Target, a JAB domain-containing protein from Bacteroidota: MSEEEIELFNRIKSSGGPGRNRGNIIGFYPSDEFLRTLTIEYKAEFASIFTMGINTHYLWVGTIDSILLPATLNDNHEILIKHTHPKGTPQPSHFDINWLIQAQENGSPQIKSMILPIGIDRISFDINTPCI

Starting nanobody binder, numbered sequentially along the chain: QVQLVESGGGSVQAGGSLRLSCAASGSLLSDYGVAWFRQAPGKGREGVAVIDFVILYADAVKGRFTISQDNAKNTLYLQMNSLKPEDTAMYYCAAADEFYPDDNRLSLALFDYWGQGTQVTVSS

Every structure and binding effect described here is computed rather than measured.

## Variant 1

Problem: Is binding up, down or flat after the binder replacements D31S and P101A?

Solution: Flat, by prediction, so the starting design remains the reference, the best design so far. In CDR1, position 31 trades a faint contact with target S124 for one with M114. In CDR3, P101 rests against target Y29, F50, H57 and I81, whereas alanine finds no lasting partner. The contacts do not explain why this loss is tolerated.

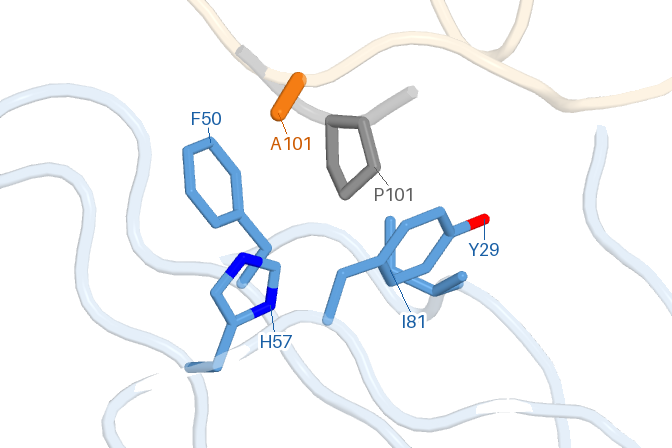
P101A (old side chain gray, new orange) beside target Y29, F50, H57 and I81 (blue). Each close-up shows one of several predicted models, with close polar atoms joined by dashes; a bond that most other predictions lack is treated as absent in the text.

## Variant 2

Problem: Would swapping the reference for the D97T variant improve binding?

Solution: No, the predicted change is lateral, and the reference stays. D97 in CDR3 grazes target R122, while threonine forms a backbone hydrogen bond with it, apparently adding little.

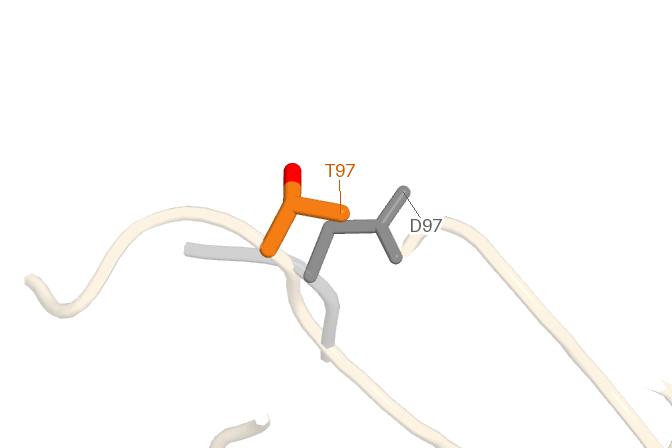
D97T, with no target residue near enough to draw.

## Variant 3

Problem: What do V54L and P101E do to binding?

Solution: They weaken predicted binding and are dropped. V54 in CDR2 lies against target I79, P109 and Q110, and the variant cannot be placed reliably. Leucine may be too bulky, or charged glutamate may suit the largely hydrophobic surroundings of binder P101 poorly.

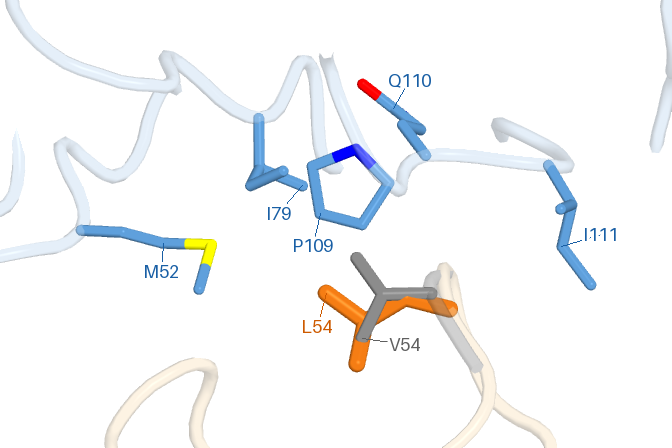
V54L among target M52, I79, P109, Q110 and I111.

## Variant 4

Problem: Does V54P with P101E help, hurt or make no difference?

Solution: It hurts predicted binding badly and is rejected. Again no dependable bound arrangement emerges. Only binder position 54 differs from variant 3, so proline fares worse than leucine here, perhaps because its ring constrains the CDR2 backbone.

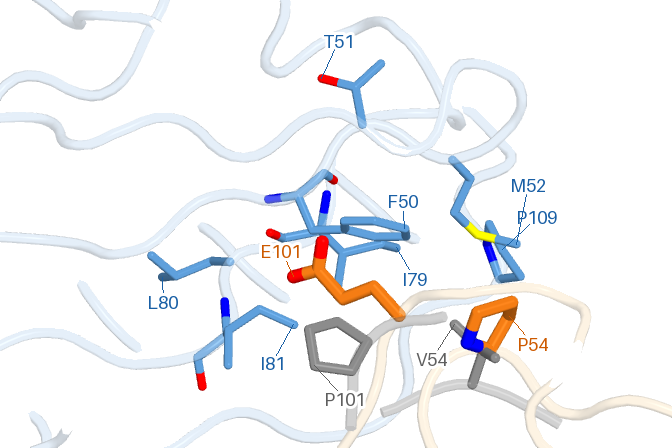
V54P and P101E laid onto the earlier design's pose, near target F50, M52, I79, I81 and P109.

## Variant 5

Problem: Would D31N and F53W likely compromise the binder's hold?

Solution: Unlikely; the hold is expected to tighten, and this becomes the reference. N31 settles against target R122, where aspartate only brushed S124. In CDR2, W53 keeps phenylalanine's packing with target I79 and I81 and its backbone pairing with I111. It gives up S113 and M114 but hydrogen bonds to the I81 backbone, plausibly through the ring NH that phenylalanine lacks. Either replacement could supply the gain.

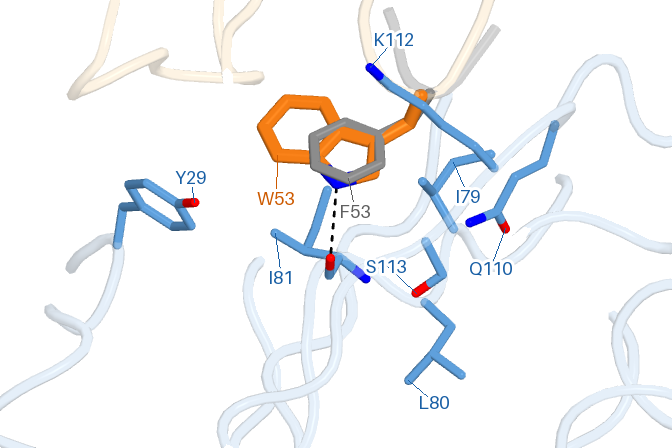
F53W near target I79, L80, I81, K112 and S113.

## Variant 6

Problem: Should S30T and F99L go into affinity maturation?

Solution: They are optional, since modelled binding seems unaffected, and neither is kept. T30 retains serine's backbone hydrogen bond to target K112 and adds a bond to S124, while L99 loses a marginal contact with target Y29. Binder P101 also reaches target I79, and binder D102 engages target Y29, without net benefit.

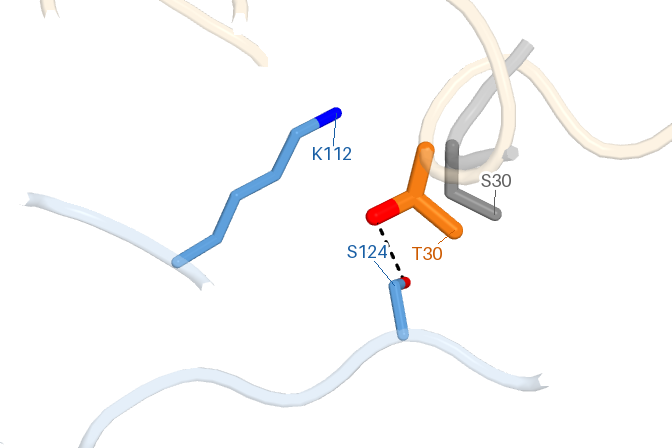
S30T beside target K112 and S124.

## Variant 7

Problem: Up, down or flat: where is binding after I55L?

Solution: Flat in the prediction, leaving the reference unchanged. Both side chains at this CDR2 position lean on target I111, and their similar size and hydrophobicity probably make them interchangeable.

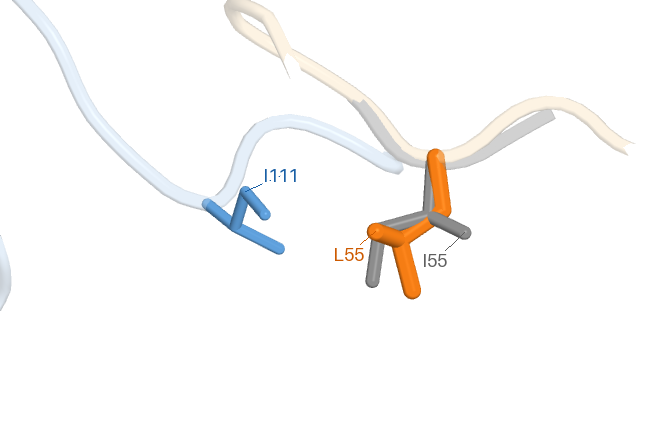
I55L next to target I111.

## Variant 8

Problem: Would trading the reference for the variant with I51L and V54P be an improvement?

Solution: No, it is a large predicted setback. In the reference, I51 skims target I111 and V54 rests on target P109; the variant has no trustworthy placement. Both variants carrying V54P fare very poorly, casting suspicion on proline, although it is not tested alone.

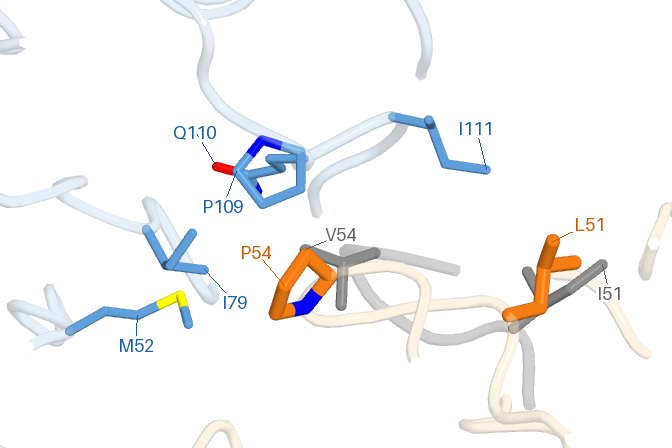
I51L and V54P near target I79, P109, Q110 and I111.

## Variant 9

Problem: How do S30R and P101Y affect binding?

Solution: They weaken computed binding and are discarded. R30 keeps the backbone hydrogen bond to target K112 and adds one to S124. Y101 still meets target F50 but exchanges proline's other partners, Y29, H57 and I81, for M52 and I79. The large ring may not fit where proline sits, though arginine could also contribute.

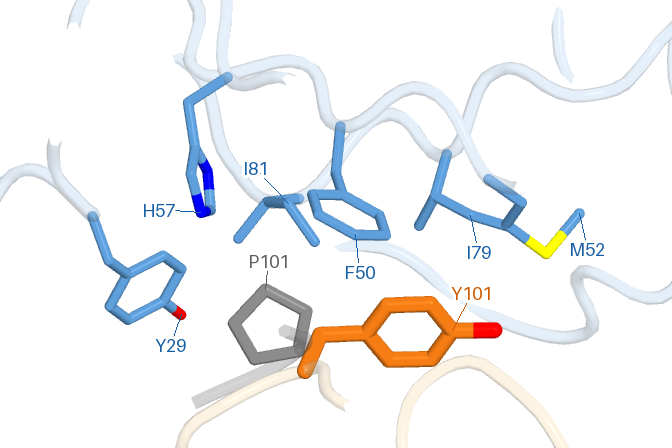
P101Y among target Y29, F50, M52, H57, I79 and I81.

## Variant 10

Problem: Is D52S with I55W helpful, harmful or neutral?

Solution: Harmful to predicted binding, so the reference stands. Binder position 52 still grazes target I111 and K112, position 55 still lies on I111, and binder D102 gains a hydrogen bond to target Y29. These contacts leave the decline unexplained; aspartate might help shape CDR2, or tryptophan might be too large.

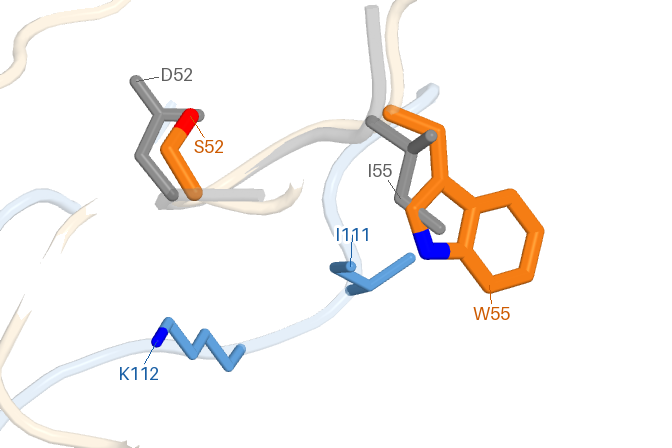
D52S and I55W beside target I111 and K112.

## Variant 11

Problem: Are N31R and D102E likely to loosen the binder's grip?

Solution: No, the modelled grip tightens, and both enter the reference. Where N31 leaned on target R122, the positive R31 forms a salt bridge with target D121. In CDR3, E102 keeps aspartate's hydrogen bond to target H57 and shifts its packing from H57 to F50. Longer reach at either position may outweigh the loss of binder S30's backbone hydrogen bond to target K112.

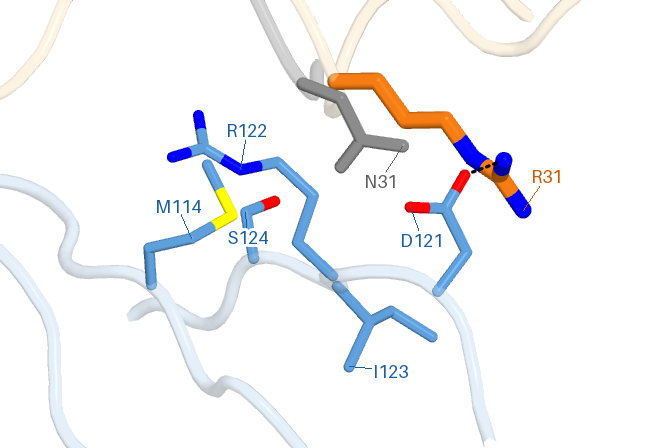
N31R near target M114, D121, R122, I123 and S124.

## Variant 12

Problem: Do E98S and P101L belong in affinity maturation?

Solution: No, they severely undermine predicted binding. E98 in CDR3 forms salt bridges with target K82 and R122 and a hydrogen bond with Y29, whereas uncharged serine merely brushes Y29. L101 loses proline's packing altogether. Since variant 1 tolerates losing that packing, the missing charge or leucine's bulk seems the likelier cause.

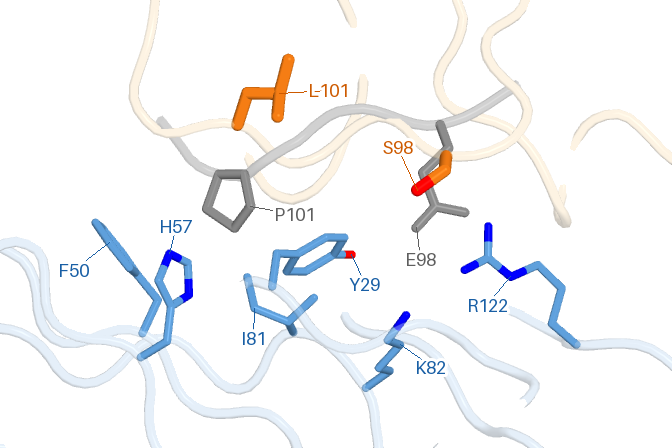
E98S and P101L among target Y29, F50, H57, I81, K82 and R122.

## Variant 13

Problem: Does binding go up, go down or stay flat with F99L alone?

Solution: It is predicted to stay flat, and F99 is retained. Either side chain only skims target Y29, suggesting the aromatic ring now contributes little. Binder R31 also comes near the like-charged target R122, at no evident cost.

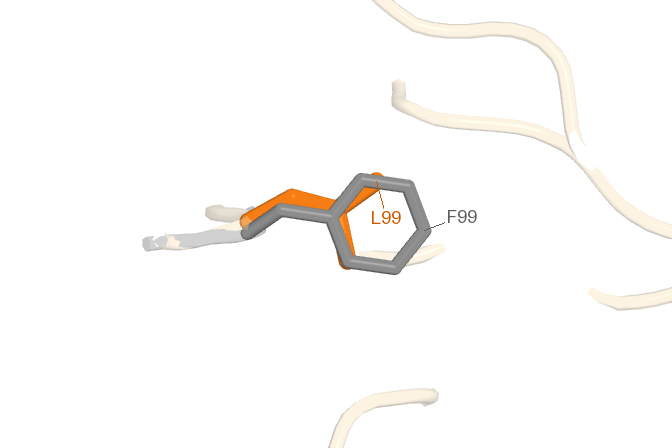
F99L, with no target residue close enough to show.

## Variant 14

Problem: Would the variant with D52N and E102D improve on the reference?

Solution: No, it is a major computed setback. N52 keeps aspartate's slight contacts with target I111 and K112, while the shorter D102 loses target F50 and H57. Reach may matter, but earlier references bond to H57 with D102, so shortening is an incomplete explanation. Removing binder D52's charge, as in variant 10, may contribute.

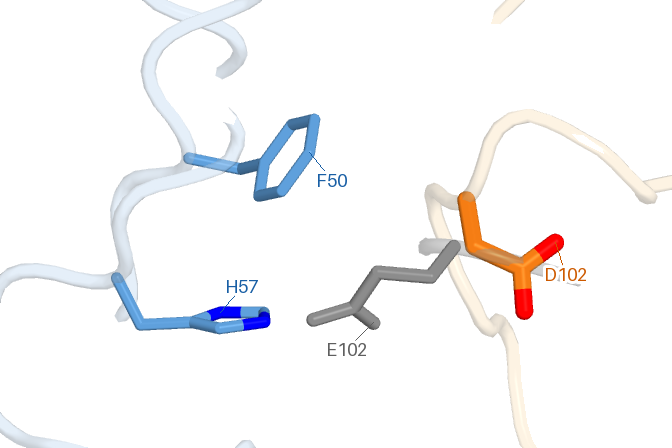
E102D beside target F50 and H57.

## Variant 15

Problem: What happens to binding with W53I and P101Y?

Solution: It weakens greatly in the prediction, and neither is kept. I53 touches target I81 and Q110 and still pairs with the I111 backbone, but lacks tryptophan's I79 packing and bonds to the I81 and K112 backbones. Y101 shifts toward target M52 and I79, as in variant 9. The steeper fall here suggests that losing tryptophan adds harm.

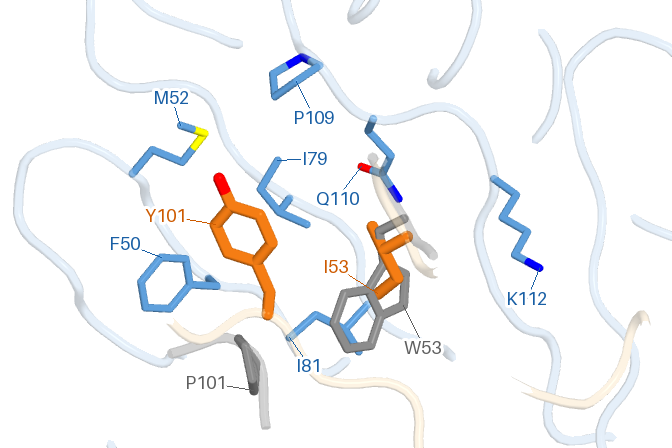
W53I and P101Y near target F50, M52, I79, I81, Q110 and K112.

## Variant 16

Problem: Does E98D help, hurt or leave binding alone?

Solution: It helps predicted binding and joins the reference. D98 preserves the salt bridges to target K82 and R122 and the hydrogen bond to Y29, and now also nestles against Y29 and R122. The negative target D32 remains nearby. The shorter acid probably seats the same charge more snugly.

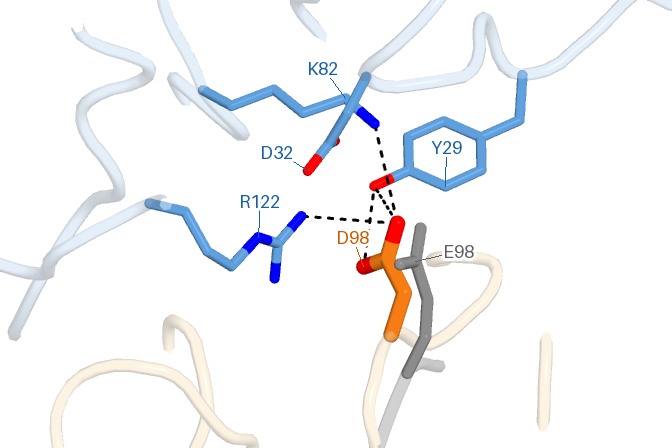
E98D among target Y29, D32, K82 and R122.

## Variant 17

Problem: Would R31N and W53Y likely compromise the hold on the target?

Solution: Yes, a weaker hold is expected, so the reference stays. N31 trades the salt bridge with target D121 for a hydrogen bond to the S124 backbone. Y53 still lies against target I79 and I81 but loses the bonds to the I81 and K112 backbones. Binder S30 exchanges its backbone pairing with target S124 for other bonds to K112 and S124. Either replacement could be responsible.

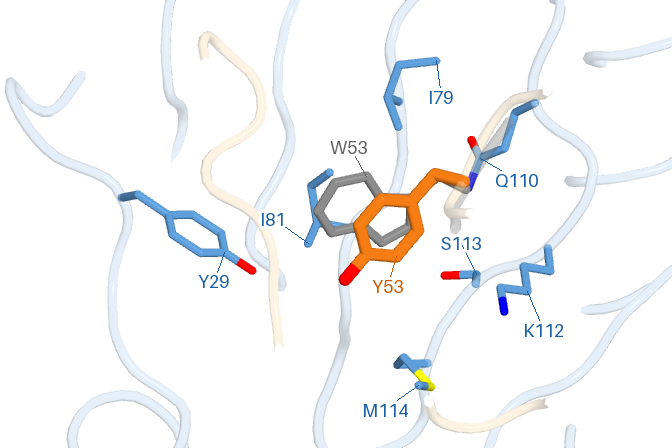
W53Y near target I79, I81, K112, S113 and M114.

## What the predictions favor

Variant 16 is the best overall, carrying D31R, F53W, E98D and D102E relative to the start. Its predicted binding is far better than the starting design's, with moderate confidence in the modelled interface.

Final sequence: QVQLVESGGGSVQAGGSLRLSCAASGSLLSRYGVAWFRQAPGKGREGVAVIDWVILYADAVKGRFTISQDNAKNTLYLQMNSLKPEDTAMYYCAAADDFYPEDNRLSLALFDYWGQGTQVTVSS

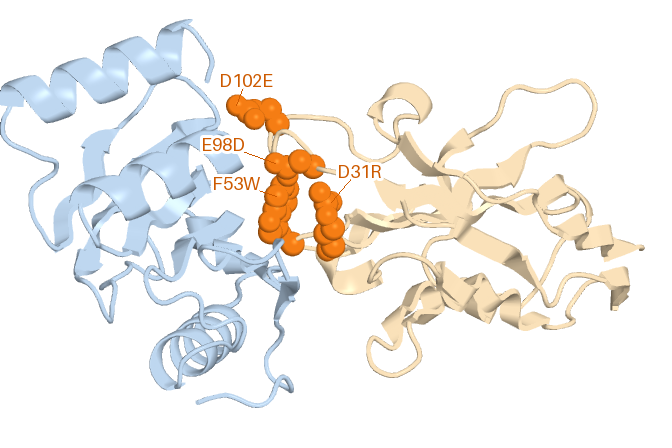
The final complex, with the target pale blue, the binder pale orange and side chains that differ from the start as orange spheres.

The predictions favor a hydrophobic center supported by matched charges. The clearest preference, isolated by a single replacement, is a short acid at binder position 98 facing target Y29, K82 and R122. Paired replacements support binder W53 for packing and hydrogen bonding around target I79 and I81, binder R31 for its salt bridge to target D121, and binder E102 for reaching target F50 and H57.

Elsewhere on the binder, they favor keeping V54 against target P109, isoleucine or leucine at 55 against target I111, and a compact residue at 101. Binder positions 97 and 99 tolerate the replacements tried. The binder changes to avoid, each seen only alongside another replacement, are proline or leucine at 54, bulky or acidic side chains at 101, tryptophan at 55, and the loss of W53 or of the acid at 52 or 98.